# Changing a minibinder against a Knr4/Smi1-like protein

The target is a Knr4/Smi1-like domain-containing protein from Gammaproteobacteria.

Target sequence: MNNLNEILDKFKGKEGFECSGQLSDESIHIMESELGISFPKQYKIFLKKYGYIEWFGHTIYGYAEDDDYHTVVCTMELREDDVPDNFERISNEGCVLESYGGGGYYFLYSDESERSGQVALFLDELFGKEAQSWSTFESFLEYMLSL

Starting binder sequence: SAAEVAEENEEIVLGLVRARESGALPSGPFEEYVRTFAEWIPGESEEEARAALEEIVELAASGERLAQLRAIRRFNWFRVQVAQAKLEALRQ

The predicted pose of the binder on its target:
Amino acid sequence: MNNLNEILDKFKGKEGFECSGQLSDESIHIMESELGISFPKQYKIFLKKYGYIEWFGHTIYGYAEDDDYHTVVCTMELREDDVPDNFERISNEGCVLESYGGGGYYFLYSDESERSGQVALFLDELFGKEAQSWSTFESFLEYMLSL
Amino acid sequence: SAAEVAEENEEIVLGLVRARESGALPSGPFEEYVRTFAEWIPGESEEEARAALEEIVELAASGERLAQLRAIRRFNWFRVQVAQAKLEALRQ
């Protein structure tokens, strides 16, 4: 709890930091309904505080008027993509936190998932398979700060 | 690494966008990718590959970052499939 807020505050110090601002519980519930999932608590805290964030060269998707940074838009597009048969498709049990340079995506597992609250990186060069994971959204944020 | 591959694909796709904007498409590199995709990807005709690559370039040309990432991702799907097909051919 306190660690997450401290980690979130560190992003404000990053060069080029921008966010959309605080998000209401109603807006978050609409996003969950559109995706058919329940967001982990730590991600809801992020959404309520910032909506989405970007800083020099990086983004963490959430709510944004610009579709480019909107997790609902990005997740639905990946769910609907015509991925070749030999590629693993994105799971319906979560949402996208950022596309990895066009070569993959960071994925947050929903509360319904057996992997609830975990983050994973999926790569096209591995035919959509997982390359790396983080046990919580908080640990993923620490990783992103270290970049 | 995956990051290096993503950067390479972005450079290629944006290069094709620049060629399109200058009126130079179809360019040599564009046509080379079309032929390569059609040669190596099972069931892919030159017409299908050309249409797909044109859509990739058009998507990337919008200037929106999400659209560029989608274009780069779709381009990478073709390249990964070509690489797999070439690897399988070497085993024969």
């Amino acid at each position: 709890m306190n660690n997450l807020n401290e980690i979130l505050d560190k992003f404000k110090g990053k060069e080029g930091f921008e966010c959309s601002g605080q998000l209401s519980d109603e807006s978050i519930h609409i996003m969950e309904s559109e995706l058919g999932i329940s967001f982990p608590k730590q991600y809801k805290i992020f959404l309520k505080k910032y909506g989405y964030i970007e800083w020099f060269g990086h983004t963490i998707y959430g709510y944004a008027e610009d579709d480019d940074y909107h997790t609902v838009v990005c997740t639905m597009e990946l769910r609907e993509d015509d991925v070749p048969d030999n590629f693993e498709r994105i799971s319906n049990e979560g949402c996208v936190l950022e596309s990895y340079g066009g070569g993959g995506y960071y994925f947050l597992y929903s509360d319904e998932s057996e992997r609830s609250g975990q983050v994973a990186l999926f790569l096209d060069e591995l035919f959509g398979k997982e390359a790396q994971s983080w046990s919580t959204f908080e640990s993923f944020l620490e990783y992103m700060l270290s970049l | 690494s995956a990051a290096e591959v993503a950067e390479e694909n972005e450079e290629i796709v944006l290069g094709l966008v620049r060629a399109r904007e200058s009126g130079a498409l179809p360019s040599g590199p564009f046509e080379e990718y079309v032929r390569t995709f059609a040669e190596w990807i099972p069931g892919e005709s030159e017409e299908e590959a050309r249409a797909a690559l044109e859509e990739i370039v058009e998507l990337a040309a919008s200037g929106e970052r999400l659209a560029q990432l989608r274009a780069i991702r779709r381009f990478n799907w073709f390249r990964v499939q070509v690489a797999q097909a070439k690897l399988e051919a070497l085993r024969q």

All structures and binding effects here come from computation, not measurement.

## p.Arg70Glu

Problem: Arg70, on binder helix 4, forms a salt bridge with target Glu77. Is p.Arg70Glu a gain-of-affinity substitution?

Solution: No, predicted affinity falls, so the starting design remains the incumbent, the best so far. No reliable binding pose emerges. Glutamate probably turns attraction to Glu77 into repulsion.

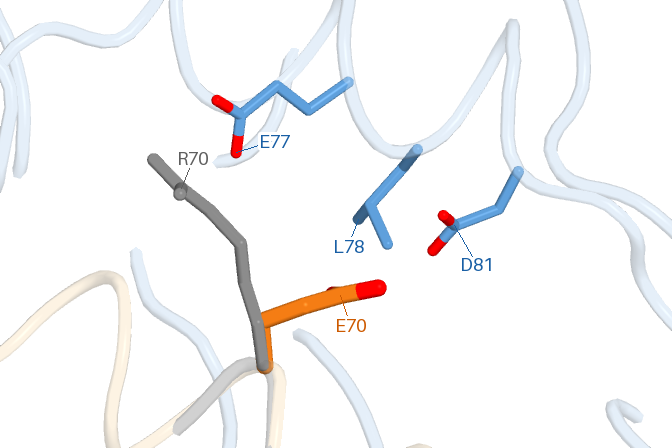
The p.Arg70Glu change overlaid on the earlier pose, with the old side chain gray, the new one orange, and target Glu77, Leu78 and Asp81 blue. Dashes in these pictures mark polar contacts in a single prediction; the text counts only contacts that most of the models share.

## p.Leu66Glu

Problem: Binder Leu66, on helix 4, rests against target Asp68 and Cys74, and its backbone hydrogen-bonds to Asp68. How does p.Leu66Glu alter binding?

Solution: It erodes predicted binding and leaves the binder's placement uncertain. A carboxylate is probably unwelcome beside acidic Asp68.

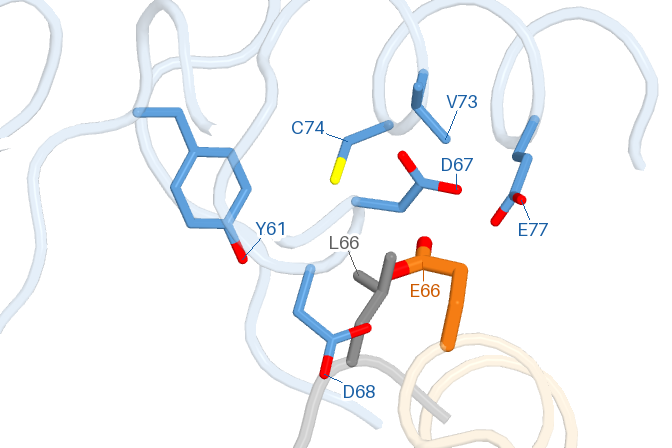
The p.Leu66Glu change with target Asp67, Asp68 and Cys74.

## p.Arg73Met

Problem: Binder Arg73, on helix 4, touches target Leu78 and Gly102 and pairs with Asp81. Would p.Arg73Met outcompete the incumbent?

Solution: No, it is predicted to lose heavily, with no dependable pose. Methionine offers nonpolar packing but cannot form a salt bridge, suggesting that the charge matters.

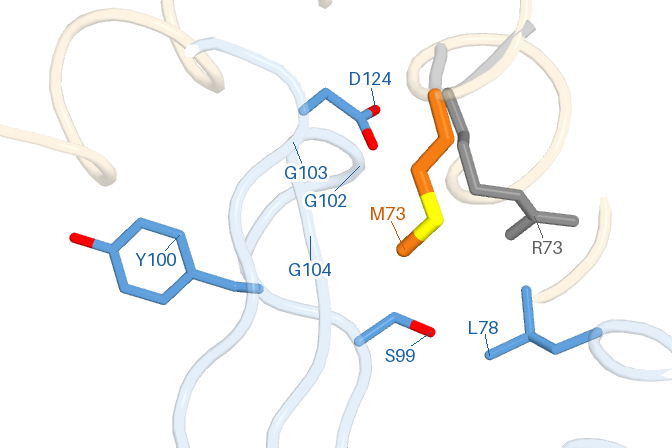
The p.Arg73Met change overlaid on the earlier pose, with target Leu78, Gly102 and Asp124.

## p.Arg70Glu and p.Val80Arg

Problem: Binder Arg70 pairs with target Glu77, while Val80, further along helix 4, meets target Phe87 and Phe127. How would a binder carrying p.Arg70Glu and p.Val80Arg fare?

Solution: Likely worse than the incumbent. Its docking is unresolved. Charge repulsion and a disturbed aromatic patch could both contribute, but this design does not separate them.

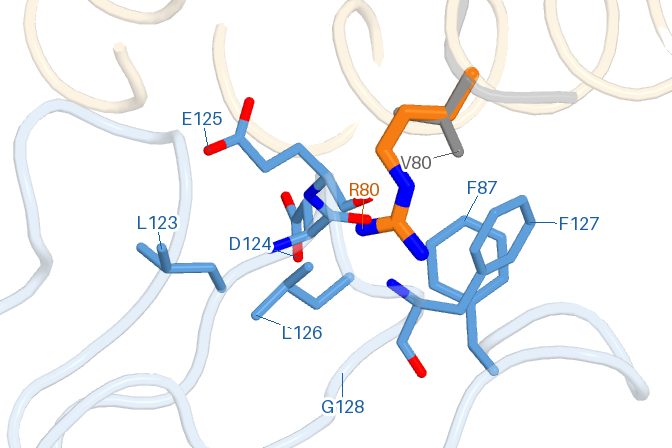
The p.Val80Arg change overlaid on the earlier pose, with target Phe87 and Phe127.

## p.Gln81Asn

Problem: Binder Gln81, on helix 4, lies against target Phe87. Is the effect of p.Gln81Asn on affinity positive, negative or null?

Solution: Strongly positive in the prediction, and this design becomes the incumbent. Asn81 hydrogen-bonds to target Asn86. Removing one methylene seems to put the polar group at a suitable distance from this loop residue.

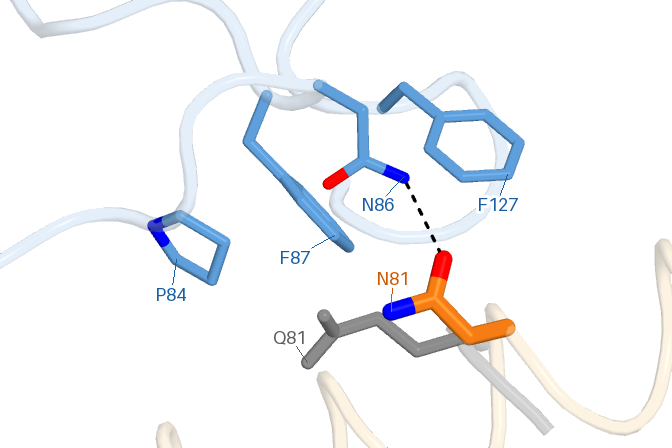
The p.Gln81Asn change with target Asn86 and Phe87.

## p.Arg70Lys and p.Arg74Met

Problem: On binder helix 4, Arg70 and Arg74 form salt bridges with target Glu77 and Asp81, respectively. Does a design with p.Arg70Lys and p.Arg74Met bind more tightly than the incumbent?

Solution: No, modelled binding is far weaker. Lys70 only grazes Asp81, Met74 finds no lasting partner, and binder Ala2 loses target Gly103. The missing salt bridges probably explain the drop, though neither change is isolated.

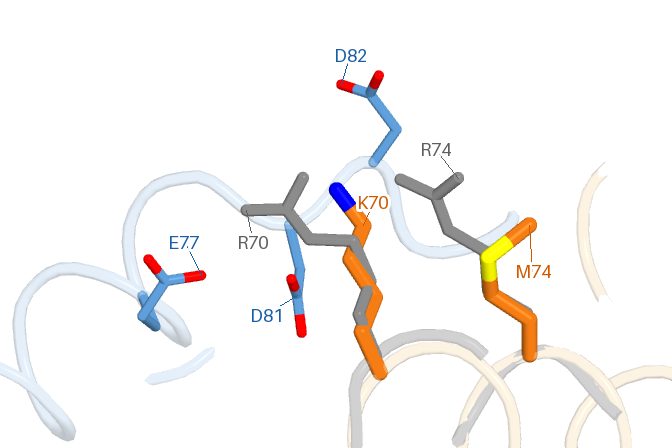
The p.Arg70Lys and p.Arg74Met changes with target Glu77, Asp81 and Asp82.

## p.Val80Arg

Problem: Binder Val80 now sits among target Phe87, Asp124, Glu125 and Phe127. Does p.Val80Arg alone raise affinity?

Solution: No, computed affinity drops sharply, and no trustworthy pose remains. Despite the nearby acids, a long, charged side chain seems to fit poorly against the aromatic rings.

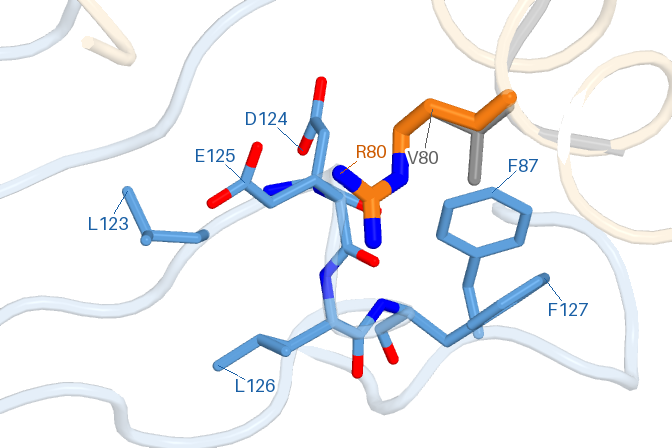
The p.Val80Arg change overlaid on the earlier pose, with target Phe87, Asp124, Glu125 and Phe127.

## p.Trp77Met

Problem: Binder Trp77, on helix 4, covers target Asp81, Asp82, Val83, Pro84 and Phe87. What does p.Trp77Met do to binding?

Solution: It greatly weakens predicted binding. Met77 keeps the nonpolar partners and reaches target Asp124, but loses Asp81 and Asp82. With its binder neighbours unchanged, the slimmer side chain may leave this patch underfilled.

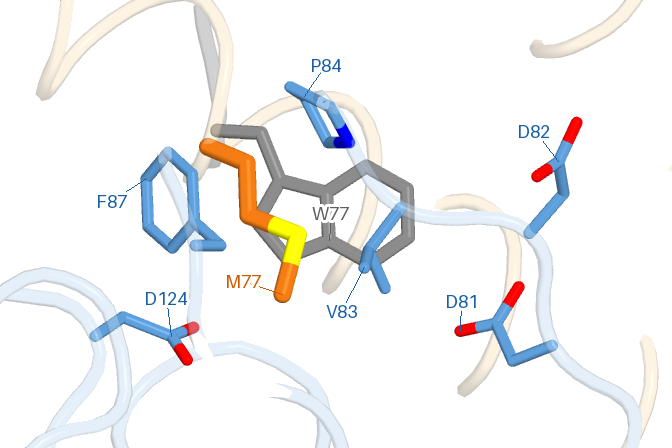
The p.Trp77Met change with target Val83, Pro84, Phe87 and Asp124.

## p.Trp77Asn

Problem: Binder Trp77 spans target Asp81 through Pro84, plus Phe87. Would p.Trp77Asn outcompete the incumbent?

Solution: No, it is expected to lose by a wide margin, and its placement is unclear. Small, polar asparagine probably cannot cover the loop's hydrophobic surface.

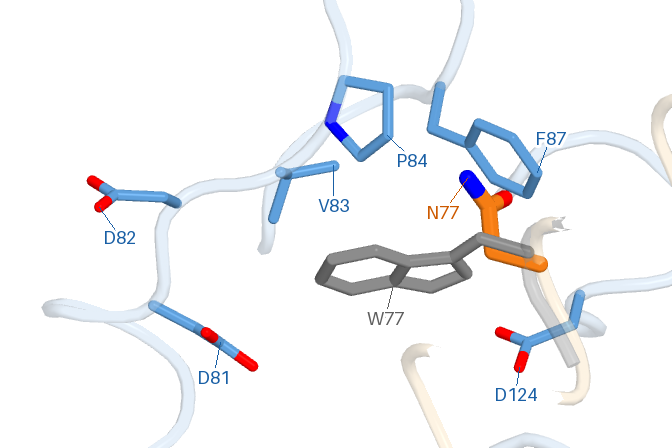
The p.Trp77Asn change overlaid on the earlier pose, with target Val83, Pro84 and Phe87.

## p.Leu69Arg

Problem: Binder Leu69, on helix 4, touches target Gly101. Were the binder to carry p.Leu69Arg, how would it fare?

Solution: Likely better, and Arg69 joins Asn81 in the incumbent. It forms a salt bridge with target Asp68, hydrogen-bonds to Tyr61 and the Asp68 backbone, and lies against Tyr100 and Gly101. Arginine apparently preserves packing while reaching polar partners that leucine cannot use.

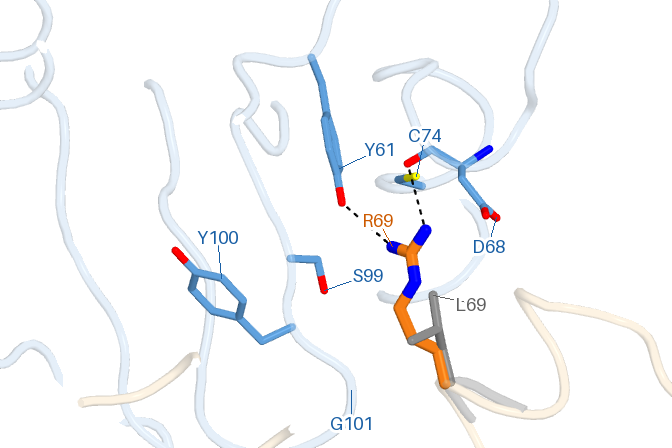
The p.Leu69Arg change with target Tyr61, Asp68, Tyr100 and Gly101.

## p.Val80Asn

Problem: Binder Val80 contacts target Phe87, Asp124, Glu125 and Phe127. Is the effect of p.Val80Asn positive, negative or null?

Solution: Strongly negative for predicted affinity. Asn80 keeps Phe127 and hydrogen-bonds to the Asp124 backbone, but loses Phe87 and Glu125. The new bond probably cannot repay the lost packing and the cost of stripping water from an amide.

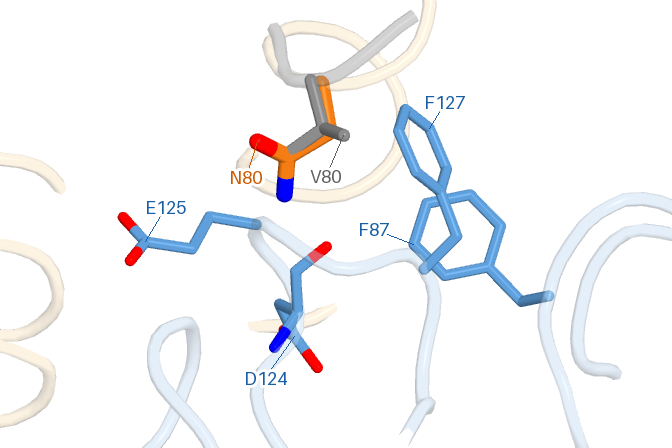
The p.Val80Asn change with target Phe87, Asp124 and Phe127.

## p.Arg70Pro

Problem: Binder Arg70 now forms salt bridges with target Glu77 and Asp81. Does the p.Arg70Pro design bind more tightly?

Solution: No, computed binding is much weaker. Pro70 holds no steady contact, and the binder shifts, taking its Ala2 and Ala3 off target Tyr100. Proline removes the charge and, lacking a backbone amide hydrogen, may also distort helix 4.

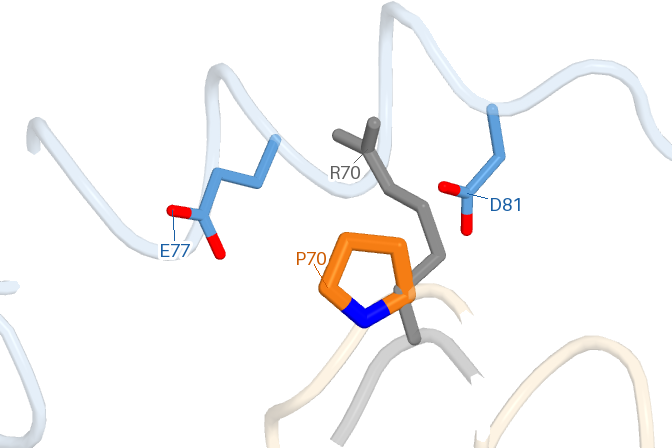
The p.Arg70Pro change with target Glu77 and Asp81.

## p.Val80Trp

Problem: Binder Val80 nestles against target Phe87, Phe127, Asp124 and Glu125. Is p.Val80Trp a gain-of-affinity substitution?

Solution: No, predicted affinity falls steeply. Trp80 keeps all those partners except Phe87. Contacts rearrange further away too, with target Glu77 pairing with binder Arg69 instead of Arg70. The large ring probably crowds a space suited to valine.

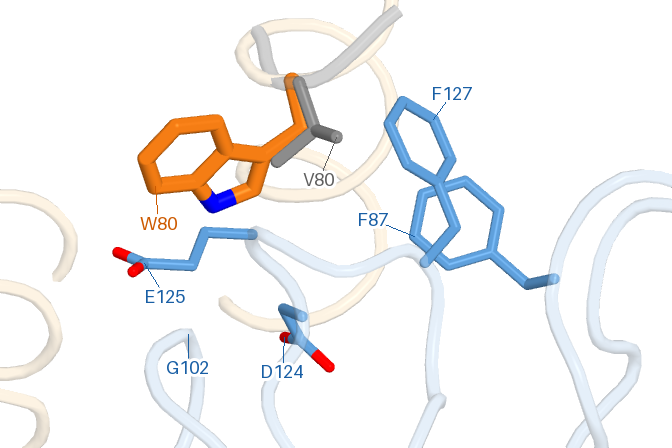
The p.Val80Trp change with target Phe87, Glu125 and Phe127.

## p.Asn81Asp

Problem: Binder Asn81 hydrogen-bonds to target Asn86. How does p.Asn81Asp affect binding?

Solution: It leaves modelled binding about as it is, so the incumbent keeps asparagine. The aspartate also bonds to Asn86, suggesting that length and hydrogen bonding matter more here than charge.

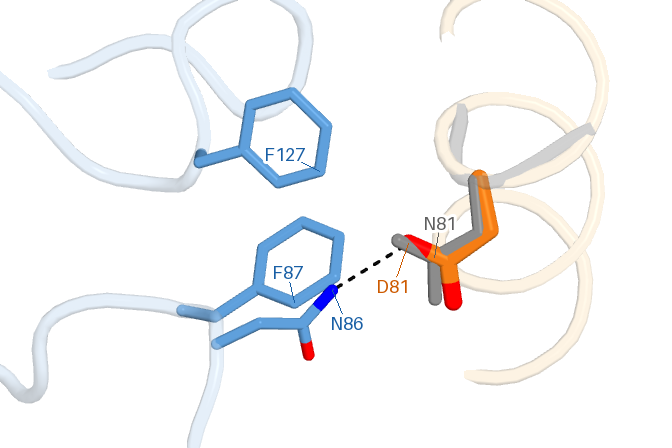
The p.Asn81Asp change with target Asn86 and Phe87.

## p.Ala6Leu

Problem: Binder Ala6, on helix 1, rests on target Tyr100. Would p.Ala6Leu outcompete the incumbent?

Solution: No, it is predicted to fall far behind. Leu6 still touches Tyr100, but binder Ala3 loses that ring and binder Val5 loses target Gly103. The extra bulk may prop helix 1 away from the loop.

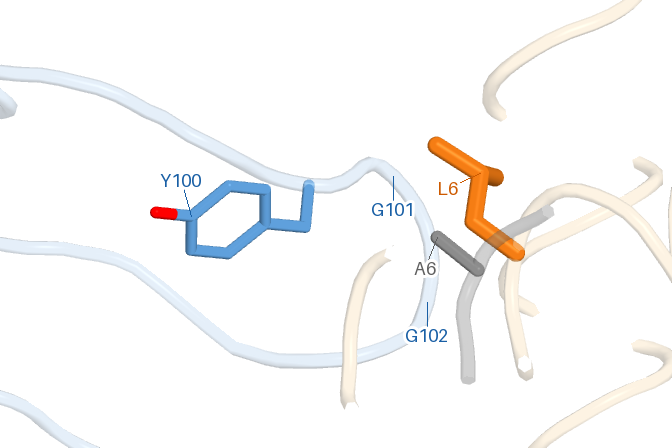
The p.Ala6Leu change with target Tyr100, Gly101 and Gly102.

## p.Arg69His

Problem: Binder Arg69 bonds to target Tyr61 and Asp68 and touches Tyr100 and Gly101. How would a binder with p.Arg69His fare?

Solution: Likely worse than the incumbent. His69 retains only Gly101, much like the original leucine. Shorter and mostly uncharged, histidine seems unable to replace arginine's polar bonds.

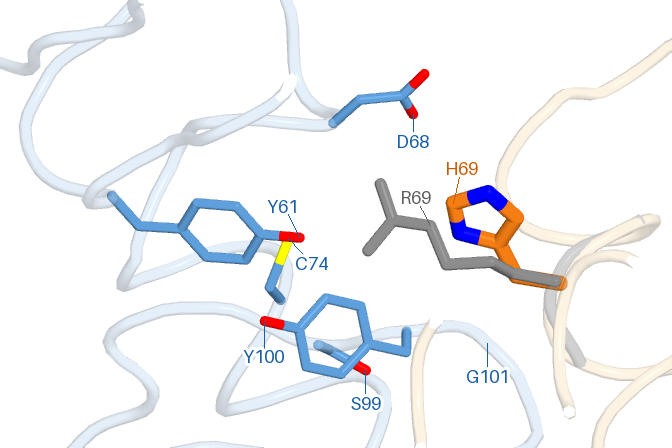
The p.Arg69His change with target Tyr61, Asp68 and Gly101.

## p.Arg69His and p.Asn76Ser

Problem: Binder Arg69 engages target Tyr61 and Asp68, while Asn76, also on helix 4, touches target Gly102 and hydrogen-bonds to Asp124. Do p.Arg69His and p.Asn76Ser together tighten binding?

Solution: No, predicted binding is essentially unchanged, and neither change is kept. His69 again touches only target Gly101. Ser76 preserves asparagine's contacts and adds a hydrogen bond to the Gly102 backbone. Since p.Arg69His alone does worse, serine appears to compensate, perhaps through that bond.

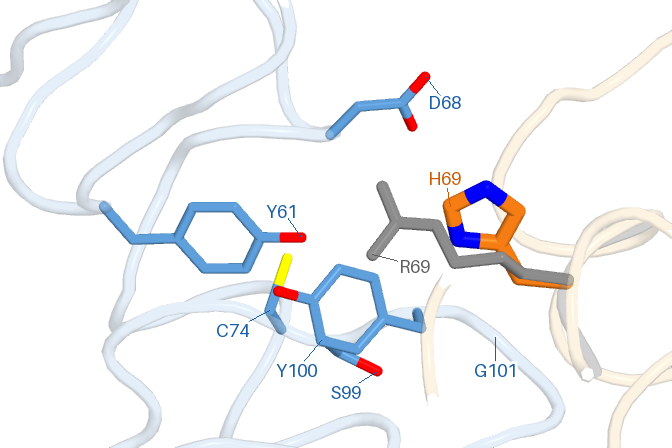
The p.Arg69His change in the paired design, with target Tyr61, Asp68 and Gly101.

## p.Ala6Lys

Problem: Binder Ala6 sets its methyl group against target Tyr100. Is the effect of p.Ala6Lys positive, negative or null?

Solution: The computed effect is strongly negative. Lys6 keeps Tyr100, but binder Ala3 and Val5 again lose target Tyr100 and Gly103, respectively. Leucine and lysine cause the same losses here despite different chemistry, which points to size.

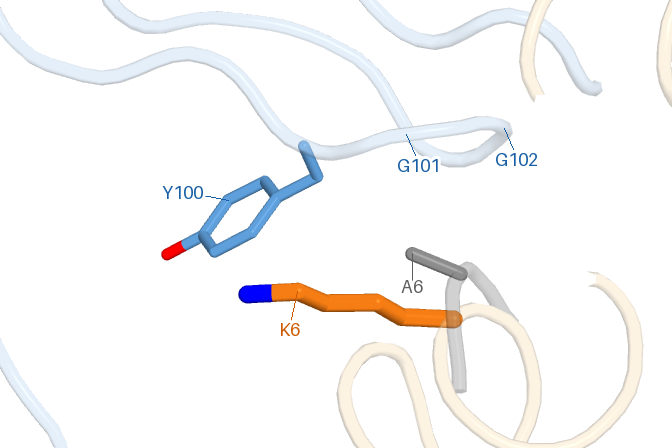
The p.Ala6Lys change with target Tyr100, Gly101 and Gly102.

## p.Asn76Met and p.Trp77Met

Problem: Binder Asn76 touches target Gly102 and bonds to Asp124, while binder Trp77 covers target Asp82, Val83, Pro84 and Phe87. Do p.Asn76Met and p.Trp77Met together raise affinity?

Solution: Yes, predicted affinity improves, and both enter the incumbent. Met76 lies against target Gly102 and Glu125, and Met77 against Val83, Pro84 and Phe87. Binder Arg73 trades a salt bridge with target Glu77 for one with Asp124.

The methionines may share the surface well, and removing Asn76 may free Asp124 for Arg73. Because p.Trp77Met alone does far worse in an earlier incumbent and p.Asn76Met is never tried alone, the credit goes to the pair.

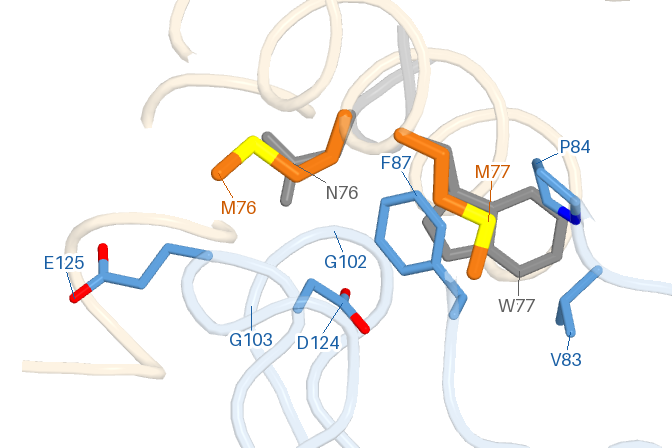
The p.Asn76Met and p.Trp77Met changes with target Val83, Pro84, Phe87, Gly102 and Glu125.

## What this target wants from a binder

The best design carries p.Leu69Arg, p.Asn76Met, p.Trp77Met and p.Gln81Asn. It is predicted to bind far better than the start, with a confidently modelled interface.

Final binder sequence: SAAEVAEENEEIVLGLVRARESGALPSGPFEEYVRTFAEWIPGESEEEARAALEEIVELAASGERLAQRRAIRRFMMFRVNVAQAKLEALRQ

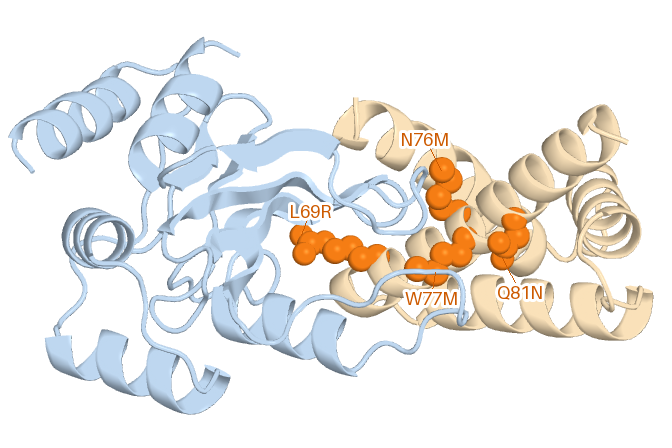
The final complex, with the target pale blue, the binder pale orange and side chains that differ from the start as orange spheres.

The predictions favor an interface carried by binder helix 4. Arginines at 69, 70, 73 and 74 meet the target's acidic Asp68, Glu77, Asp81 and Asp124. Further along, the paired methionines at 76 and 77 and a compact valine at 80 cover target loops that include Val83, Pro84, Phe87 and Phe127. Binder position 81 suits a short hydrogen-bonding partner for target Asn86, either asparagine or aspartate. On helix 1, position 6 suits a small alanine against target Tyr100.

In the binder, the predictions disfavor glutamate at 66 or 70, proline at 70, loss of the arginine salt bridges, bulk at 6, and large or polar residues at 80. They also disfavor shrinking Trp77 on its own, so neighbouring positions are best judged together.